Editing a minibinder against prophage Lp2 protein 8

The binder covers a mostly helical surface of prophage Lp2 protein 8 from Loigolactobacillus, where tyrosines and aliphatic side chains lie among charged groups, with short strands at one edge. All structures and binding effects here are computed, and none has been tested experimentally.

Target sequence: MKEDLETVIGYMGHRYKTFDPFVIAEKLNVQVEWQNFGERPIGETKYYPTMNGNKAPIILLNEKVRDRPERYFAMAHELGHVIEHEGLESYYEFNRRNRSKVEVEADTFAAHLLTNLFVEEHDRAANNYQELVWTYGFPKMSSY

Starting binder, 65 residues: MKLNVDVSGLDFDDDDELDKFEDSYIEKLKEKGYSKFDIRQYDIQLTIFLGNKLYKYKEEKKKKR

The two are predicted to dock like this:
């Protein structure tokens, strides 16, 4: 999955006609709601059982970031959880020891998706990481 | 739920053919009465499946050059 992720995400953008995670979620009928979580978390993905034994996702986003660049990274990250969960060929549940790997994978998905969205919206690649921080709320990097 | 789809006849140099194949597959599921929740899952799985096949196709094409 990791070494082919860029190709997969590129194809997703073709399939759904955009790299915008809010639009992709809408086209996939993924419910998205804004909630006041207080301080944390910035976003969350929950699953509810369906009549067919499958689960339906809902993405919850913190109202604190609704009008900030961070809404994009938060949304792309949560969409990454949906895509990885729905796309895995596994009925294995990740135990608590695997949570950090799942979060890293969601961050990786978000980074690739939004880097492509930058090209879509600006007709150029981002010049550096800081542009992605300003535009989509990428995690800030420590300088020292 | 596991996706098993025969892609032997698809032209992986043509992203529009891949997209049209997915649309046809999804429409067949709708005709069979699958719920929107199951259709979302199939859509995602098929998209990831074809994306991975496209990656492998591109890697093989590099080796033949």
């Amino acid at each position: 999955m990791k070494e082919d992720l860029e190709t997969v995400i590129g194809y997703m953008g073709h399939r759904y006609k955009t790299f915008d995670p809010f639009v992709i979620a809408e086209k996939l009928n993924v419910q998205v709601e804004w909630q006041n979580f207080g301080e944390r978390p910035i976003g969350e993905t929950k699953y509810y059982p369906t009549m067919n034994g499958n689960k339906a996702p809902i993405i919850l986003l913190n109202e604190k970031v609704r009008d900030r660049p961070e809404r994009y990274f938060a949304m792309a990250h949560e969409l990454g959880h949906v895509i990885e969960h729905e796309g895995l060929e596994s009925y294995y549940e990740f135990n608590r020891r695997n949570r950090s790997k799942v979060e890293v994978e969601a961050d990786t998905f978000a980074a690739h998706l939004l880097t492509n969205l930058f090209v879509e919206e600006h007709d150029r690649a981002a010049n550096n990481y800081q542009e992605l921080v300003w535009t989509y709320g990428f995690p800030k990097m420590s300088s020292y | 739920m596991k996706l098993n789809v025969d892609v032997s006849g698809l032209d992986f140099d043509d992203d529009d053919e891949l997209d049209k194949f997915e649309d046809s597959y999804i429409e067949k599921l709708k005709e069979k009465g699958y719920s929107k929740f199951d259709i979302r899952q199939y859509d995602i799985q098929l998209t990831i499946f074809l994306g991975n096949k496209l990656y492998k196709y591109k890697e093989e094409k590099k080796k033949k050059r």

Each variant is compared with the working design, the best so far. Edited residues are the binder's, and the partners they touch are the target's.

1. Problem: Binder T47 packs on target Y11, M12 and R15 and hydrogen-bonds to Y16, I48 rests on I83 and G87, and K2 and D38 make only glancing contact. Does K2Y/D38N/T47W/I48G improve binding? Solution: No, predicted binding is far worse, with no reliable pose. Tryptophan may crowd a snug site, while glycine removes packing and can weaken the helix.

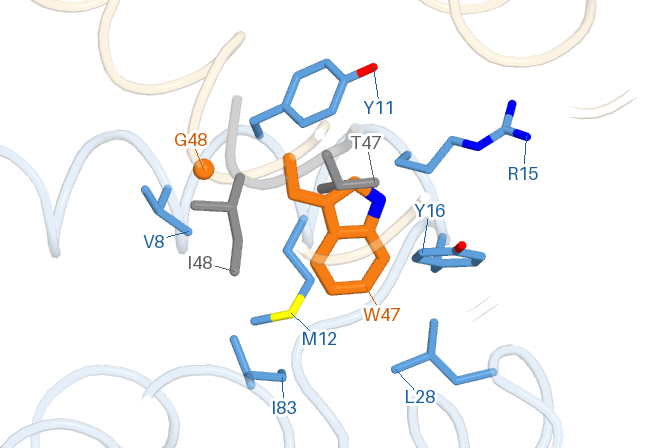
T47W and I48G near target Y11, M12, R15, Y16 and I83, with old side chains gray, new ones orange and target residues blue. The close-ups each come from a single predicted structure, whose polar contacts are dashed; a bond that most other predictions lack is treated as absent in the text.

2. Problem: Binder R40 salt-bridges target E86 and packs on L28 and P57; L18 touches Y11, L54 touches T7, and I26 grazes R15. Will L18F/I26H/R40V/L54F engage the target more strongly? Solution: No, much less strongly in the model. V40 packs on N29 and P57, the pose shifts, and hydrogen bonds to target H14 disappear. Losing the salt bridge probably contributes.

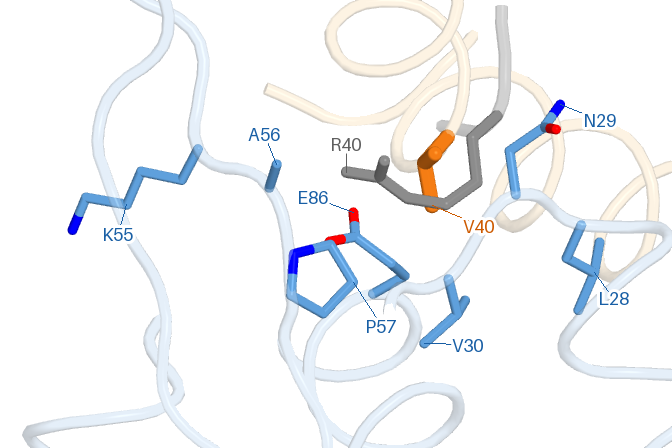
R40V near target L28, N29, P57 and E86.

3. Problem: Binder E22 and D23 both salt-bridge target R15, E22 also bonds to Y11, Q45 bonds to the E86 backbone, and D38 grazes N54. How does E22D/D23W/D38P/Q45E look for binding? Solution: Poor; predicted binding deteriorates sharply and the placement is uncertain. Tryptophan removes a charge partner for R15, and proline may disturb the second helix.

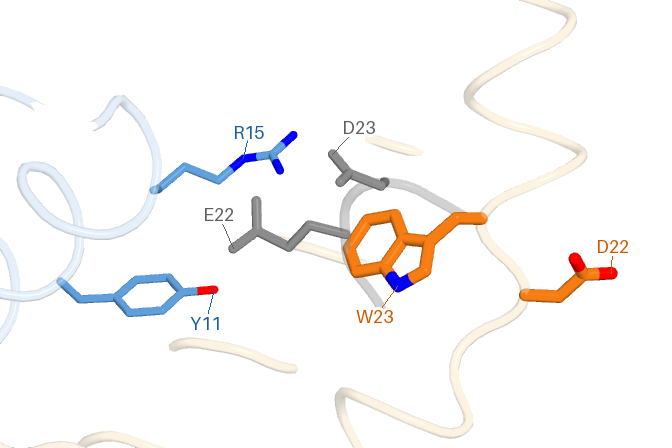
E22D and D23W, laid onto the earlier design's pose, near target Y11 and R15.

4. Problem: Binder D23 pairs with target R15, and Y55 lies across E3, D4 and T7. Is binding gained or reduced with D23W/Y55S? Solution: Greatly reduced, by prediction. W23 packs on R15, and S55 hydrogen-bonds to D4 but leaves E3. These contacts seem a poor exchange for a salt bridge and a broad ring.

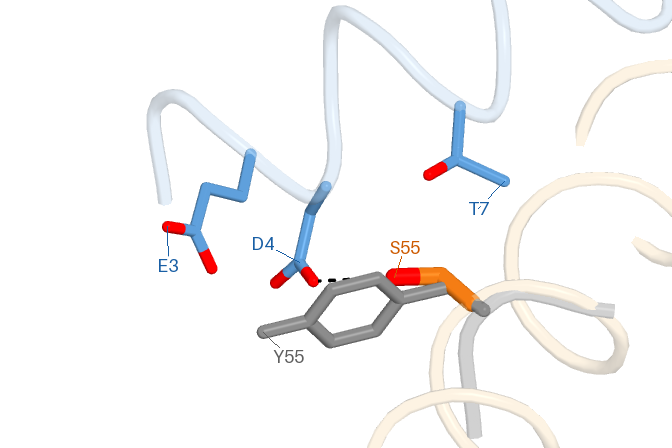
Y55S near target E3, D4 and T7.

5. Problem: Binder D16 bonds to target H14, E22 holds Y11 and R15, I48 packs on I83 and G87, and Y55 covers E3, D4 and T7. Does D16E/E22Y/I48Q/Y55Q help binding? Solution: No, it is predicted to bind far worse, and no dependable pose emerges. Glutamine may suit the nonpolar patch around target I83 badly, though all four edits alter contacts.

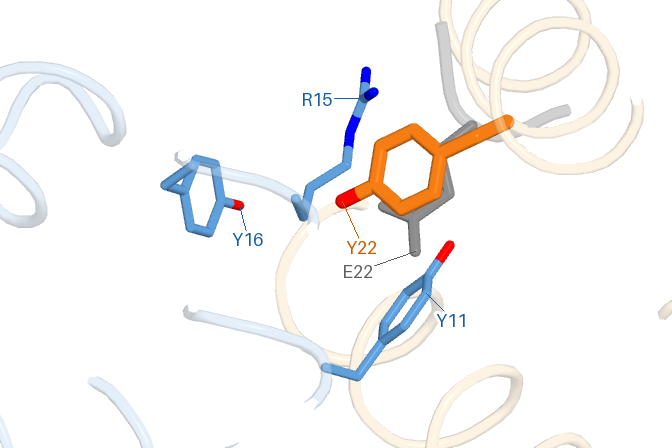
E22Y near target Y11, R15 and Y16.

6. Problem: Binder E22 and D43 salt-bridge target R15 and bond to Y11 and Y16 respectively, while N52 only brushes D4 and V8. Will E22Q/D43E/N52M strengthen engagement? Solution: Yes, predicted binding is stronger, and this becomes the working design. Q22 hydrogen-bonds to Y11 and R15, E43 keeps the links to R15 and Y16, and M52 packs on D4 and V8. Added packing with the polar network largely preserved may explain the gain.

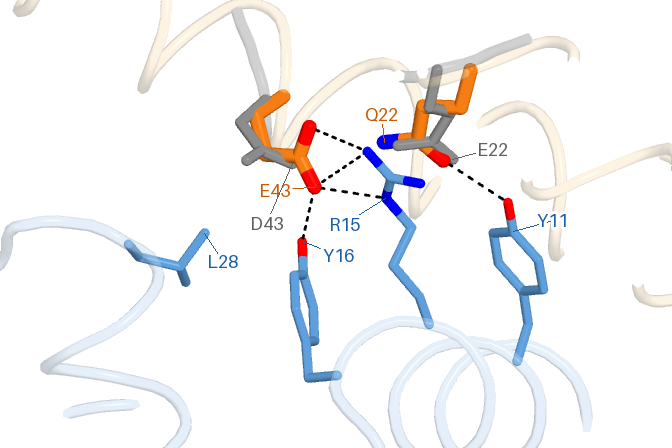
D43E and E22Q near target Y11, R15, Y16 and L28.

7. Problem: Binder D16 hydrogen-bonds to target H14, and L50 packs on Y11. How does D16T/L50Q look? Solution: Poor, with a large predicted loss. T16 makes no lasting contact, and binder Q22 loses its bond to R15. Q50 still touches Y11, but a polar amide probably suits that ring less well than leucine.

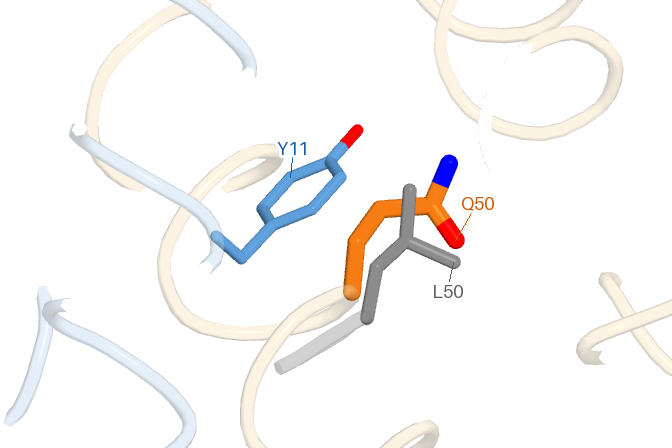
L50Q beside target Y11.

8. Problem: Binder D23 and E43 salt-bridge target R15, E43 also bonds to Y16, and L50 rests on Y11. Is binding gained or reduced with D23Q/E43N/L50A? Solution: Sharply reduced in the prediction, which finds no convincing pose. Neutralizing two partners of R15 while trimming the cover on Y11 probably undermines the center of the interface.

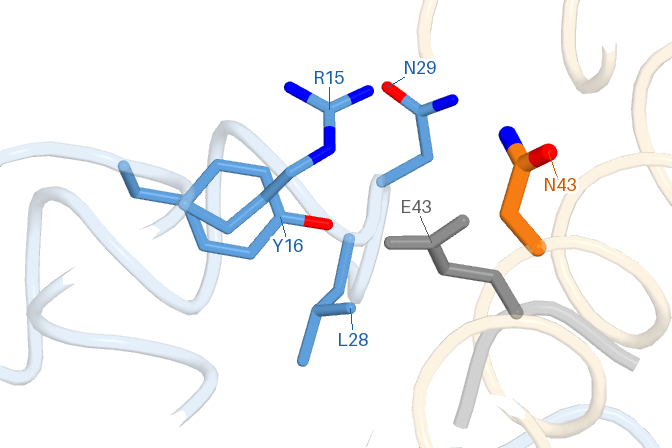
E43N near target R15, Y16, L28 and N29.

9. Problem: Binder L18 packs on target Y11, F37 touches A56, and E43 links R15 and Y16. Does L18M/F37L/E43M make a better binder? Solution: No, computed binding is far worse. M18 stays on Y11 and L37 touches T50 and A56, but M43 packs on L28 instead of its old partners. The missing carboxylate is a likely cause.

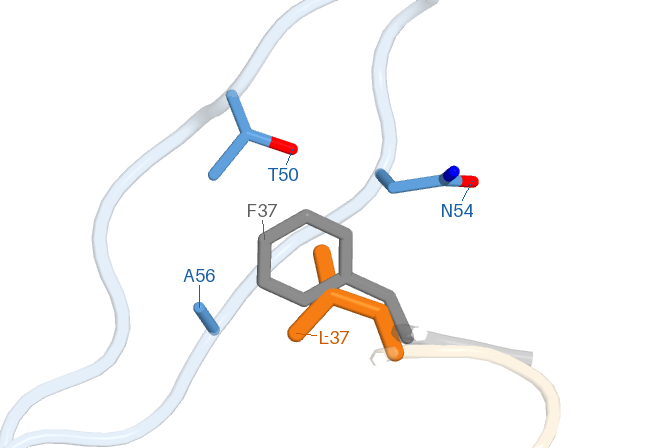
F37L near target T50, N54 and A56.

10. Problem: Binder D19 holds target R15 through a salt bridge and a backbone hydrogen bond, and D38 skims N54. Will D19S/D38Q engage the target more strongly? Solution: Yes, the model favors it, and both edits carry forward. S19 hydrogen-bonds to R15 and adds a backbone bond to Y11, Q38 has no steady partner, and binder M52 reaches Y91. Small, polar serine may let the first helix seat better.

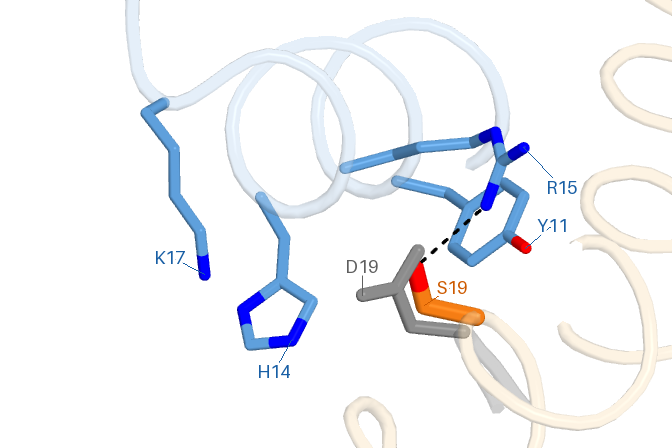
D19S near target Y11, H14, R15 and K17.

11. Problem: Binder D23 pairs with target R15 and L54 packs on T7, while M1 and Q41 graze S90 and E86. How does M1I/D23P/Q41V/L54M look for binding? Solution: Poor; predicted binding falls steeply, without a trustworthy pose. Proline removes the charge and a backbone hydrogen-bond donor, which may distort the first helix.

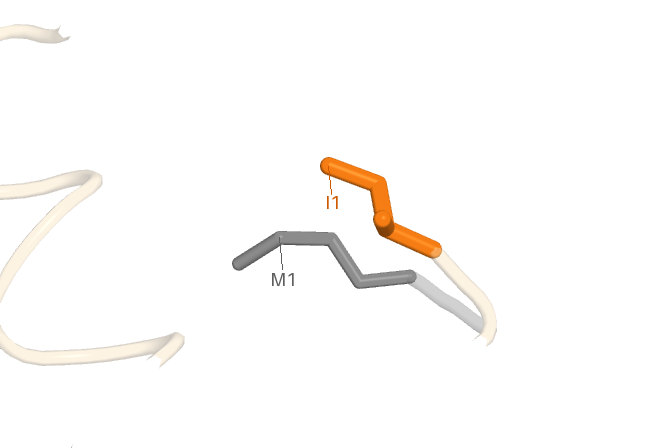
M1I, laid onto the earlier design's pose, with no target residue close enough to draw.

12. Problem: Binder D15 and D16 contact target H14, S35 brushes N52, and F37 packs on N54, K55 and A56. Is binding gained or reduced with D15E/D16V/S35N/F37M? Solution: Neither; the prediction is about the same, so the working design stays. E15 gains a backbone bond to H14 as V16 loses its bonds, and M37 packs on T50 and A56. These edges appear tolerant, or the effects offset one another.

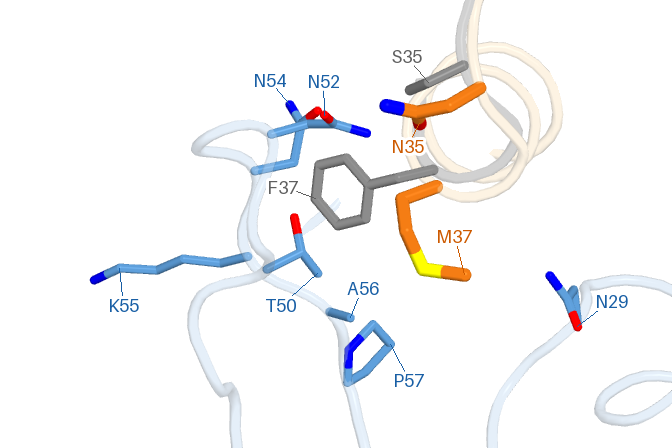
F37M and S35N near target T50, N52, N54, K55 and A56.

13. Problem: Binder L18 contacts target Y11, F37 lies on N54, K55 and A56, E43 holds R15 and Y16, and F49 grazes Y91. Does L18F/F37M/E43K/F49Y improve binding? Solution: No, predicted binding is much worse. K43 turns to K27 and L28, and binder T47 loses its bond to Y16. Repulsion between lysine and target R15 is plausible, especially as F37M appeared in variant 12 without a net loss.

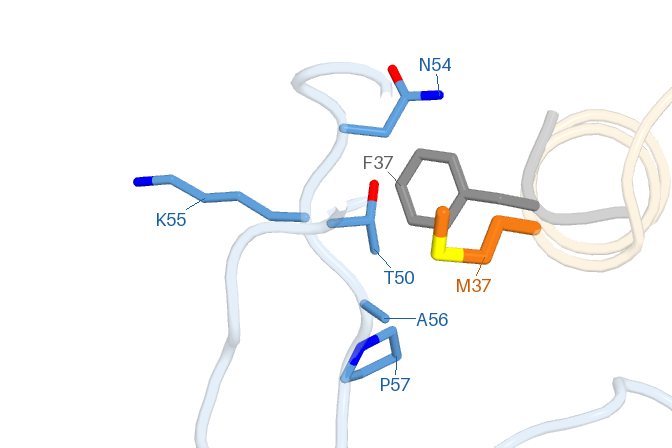
F37M near target T50, N54, K55, A56 and P57.

14. Problem: Binder Q22 bonds to target Y11 and R15, Q41 grazes E86, and Y55 covers E3, D4 and T7. Will Q22F/Q41K/Y55F strengthen engagement? Solution: No, it is far weaker in the model, although K41 salt-bridges E86 and F55 keeps the old packing. F22 packs on Y11 and R15 without hydrogen bonds, and binder L18 loses Y11, suggesting that the ring unsettles the first helix.

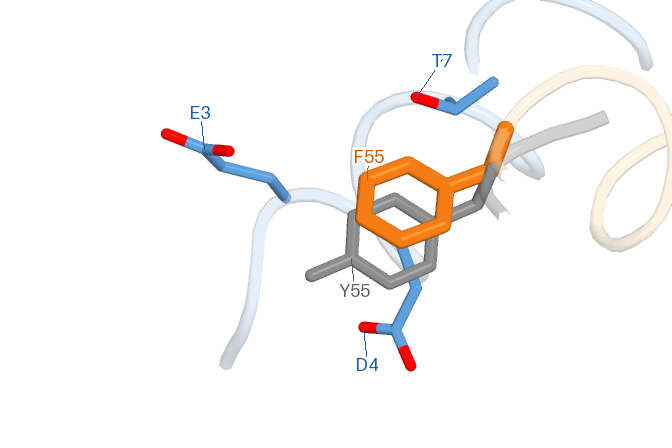
Y55F near target E3, D4 and T7.

15. Problem: Binder D15 packs on target H14 and F37 on N54, K55 and A56, while S35 and F49 brush N52 and Y91. How does D15L/S35T/F37D/F49K look? Solution: Promising; predicted binding improves, giving a new working design. L15 packs on H14, T35 and D37 make only light contact, and K49 makes no steady one. Leucine may suit the histidine ring, but the contacts do not clearly explain the gain.

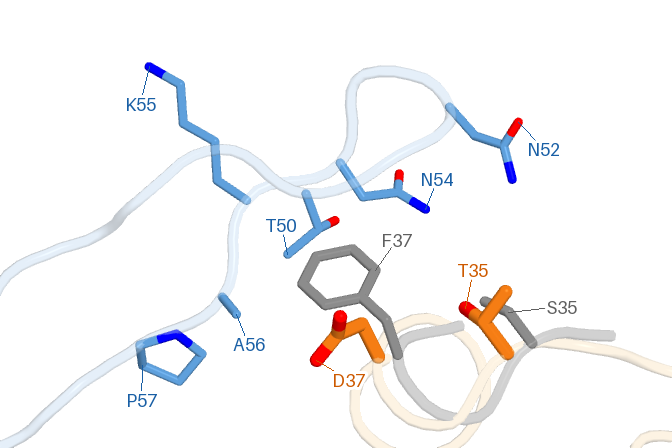
F37D and S35T near target T50, N52, N54, K55 and A56.

16. Problem: Binder G51 sits close to target T7, V8 and Y11, L54 packs on T7, and M1 grazes S90. Is binding gained or reduced with M1I/G51E/L54Y? Solution: Greatly reduced, by prediction. E51 bonds to the backbone of Y11 and M12, Y54 moves to G10, and binder I48 trades G87 and L88 for I83. The larger side chains probably push the helix out of place.

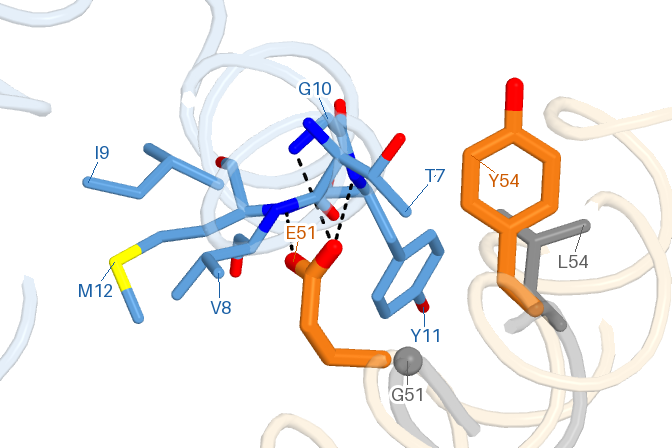
G51E and L54Y near target T7, V8, G10, Y11 and M12.

The best design is variant 15, which also carries the edits of variants 6 and 10. It is predicted to bind far better than the start, with a confidently modeled interface.

Final binder: MKLNVDVSGLDFDDLDELSKFQDSYIEKLKEKGYTKDQIRQYEIQLTIKLGMKLYKYKEEKKKKR

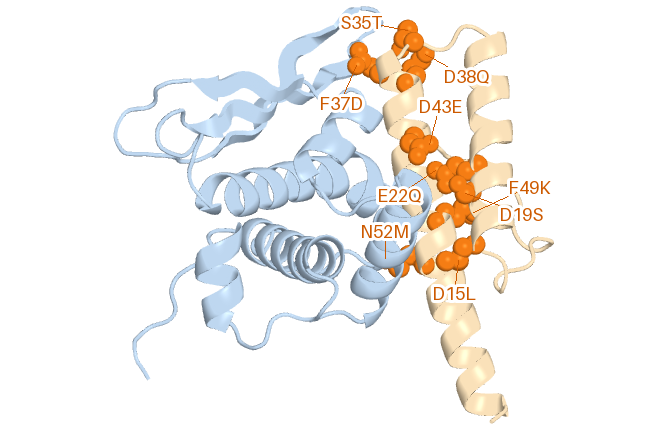
The final complex, with the target pale blue, the binder pale orange and side chains that differ from the start as orange spheres.

The predictions favor a polar network around target Y11, R15 and Y16: acids at binder positions 23 and 43, serine at 19, glutamine at 22 and threonine at 47. Beside it, they favor leucines at binder 18 and 50 against target Y11, arginine at 40 against E86, and isoleucines at 44 and 48 on the surface from L28 to Y91. Binder M52, L54 and Y55 cover the start of the target's first helix. Binder positions 15, 35, 37 and 38 appear more flexible in what they accept.

The modeled losses argue against removing the acid at binder 23 or 43, putting rings at 22 or 47, enlarging G51, or placing proline in the helices. Because every variant combines edits, these preferences are inferences, and no single edit has been isolated.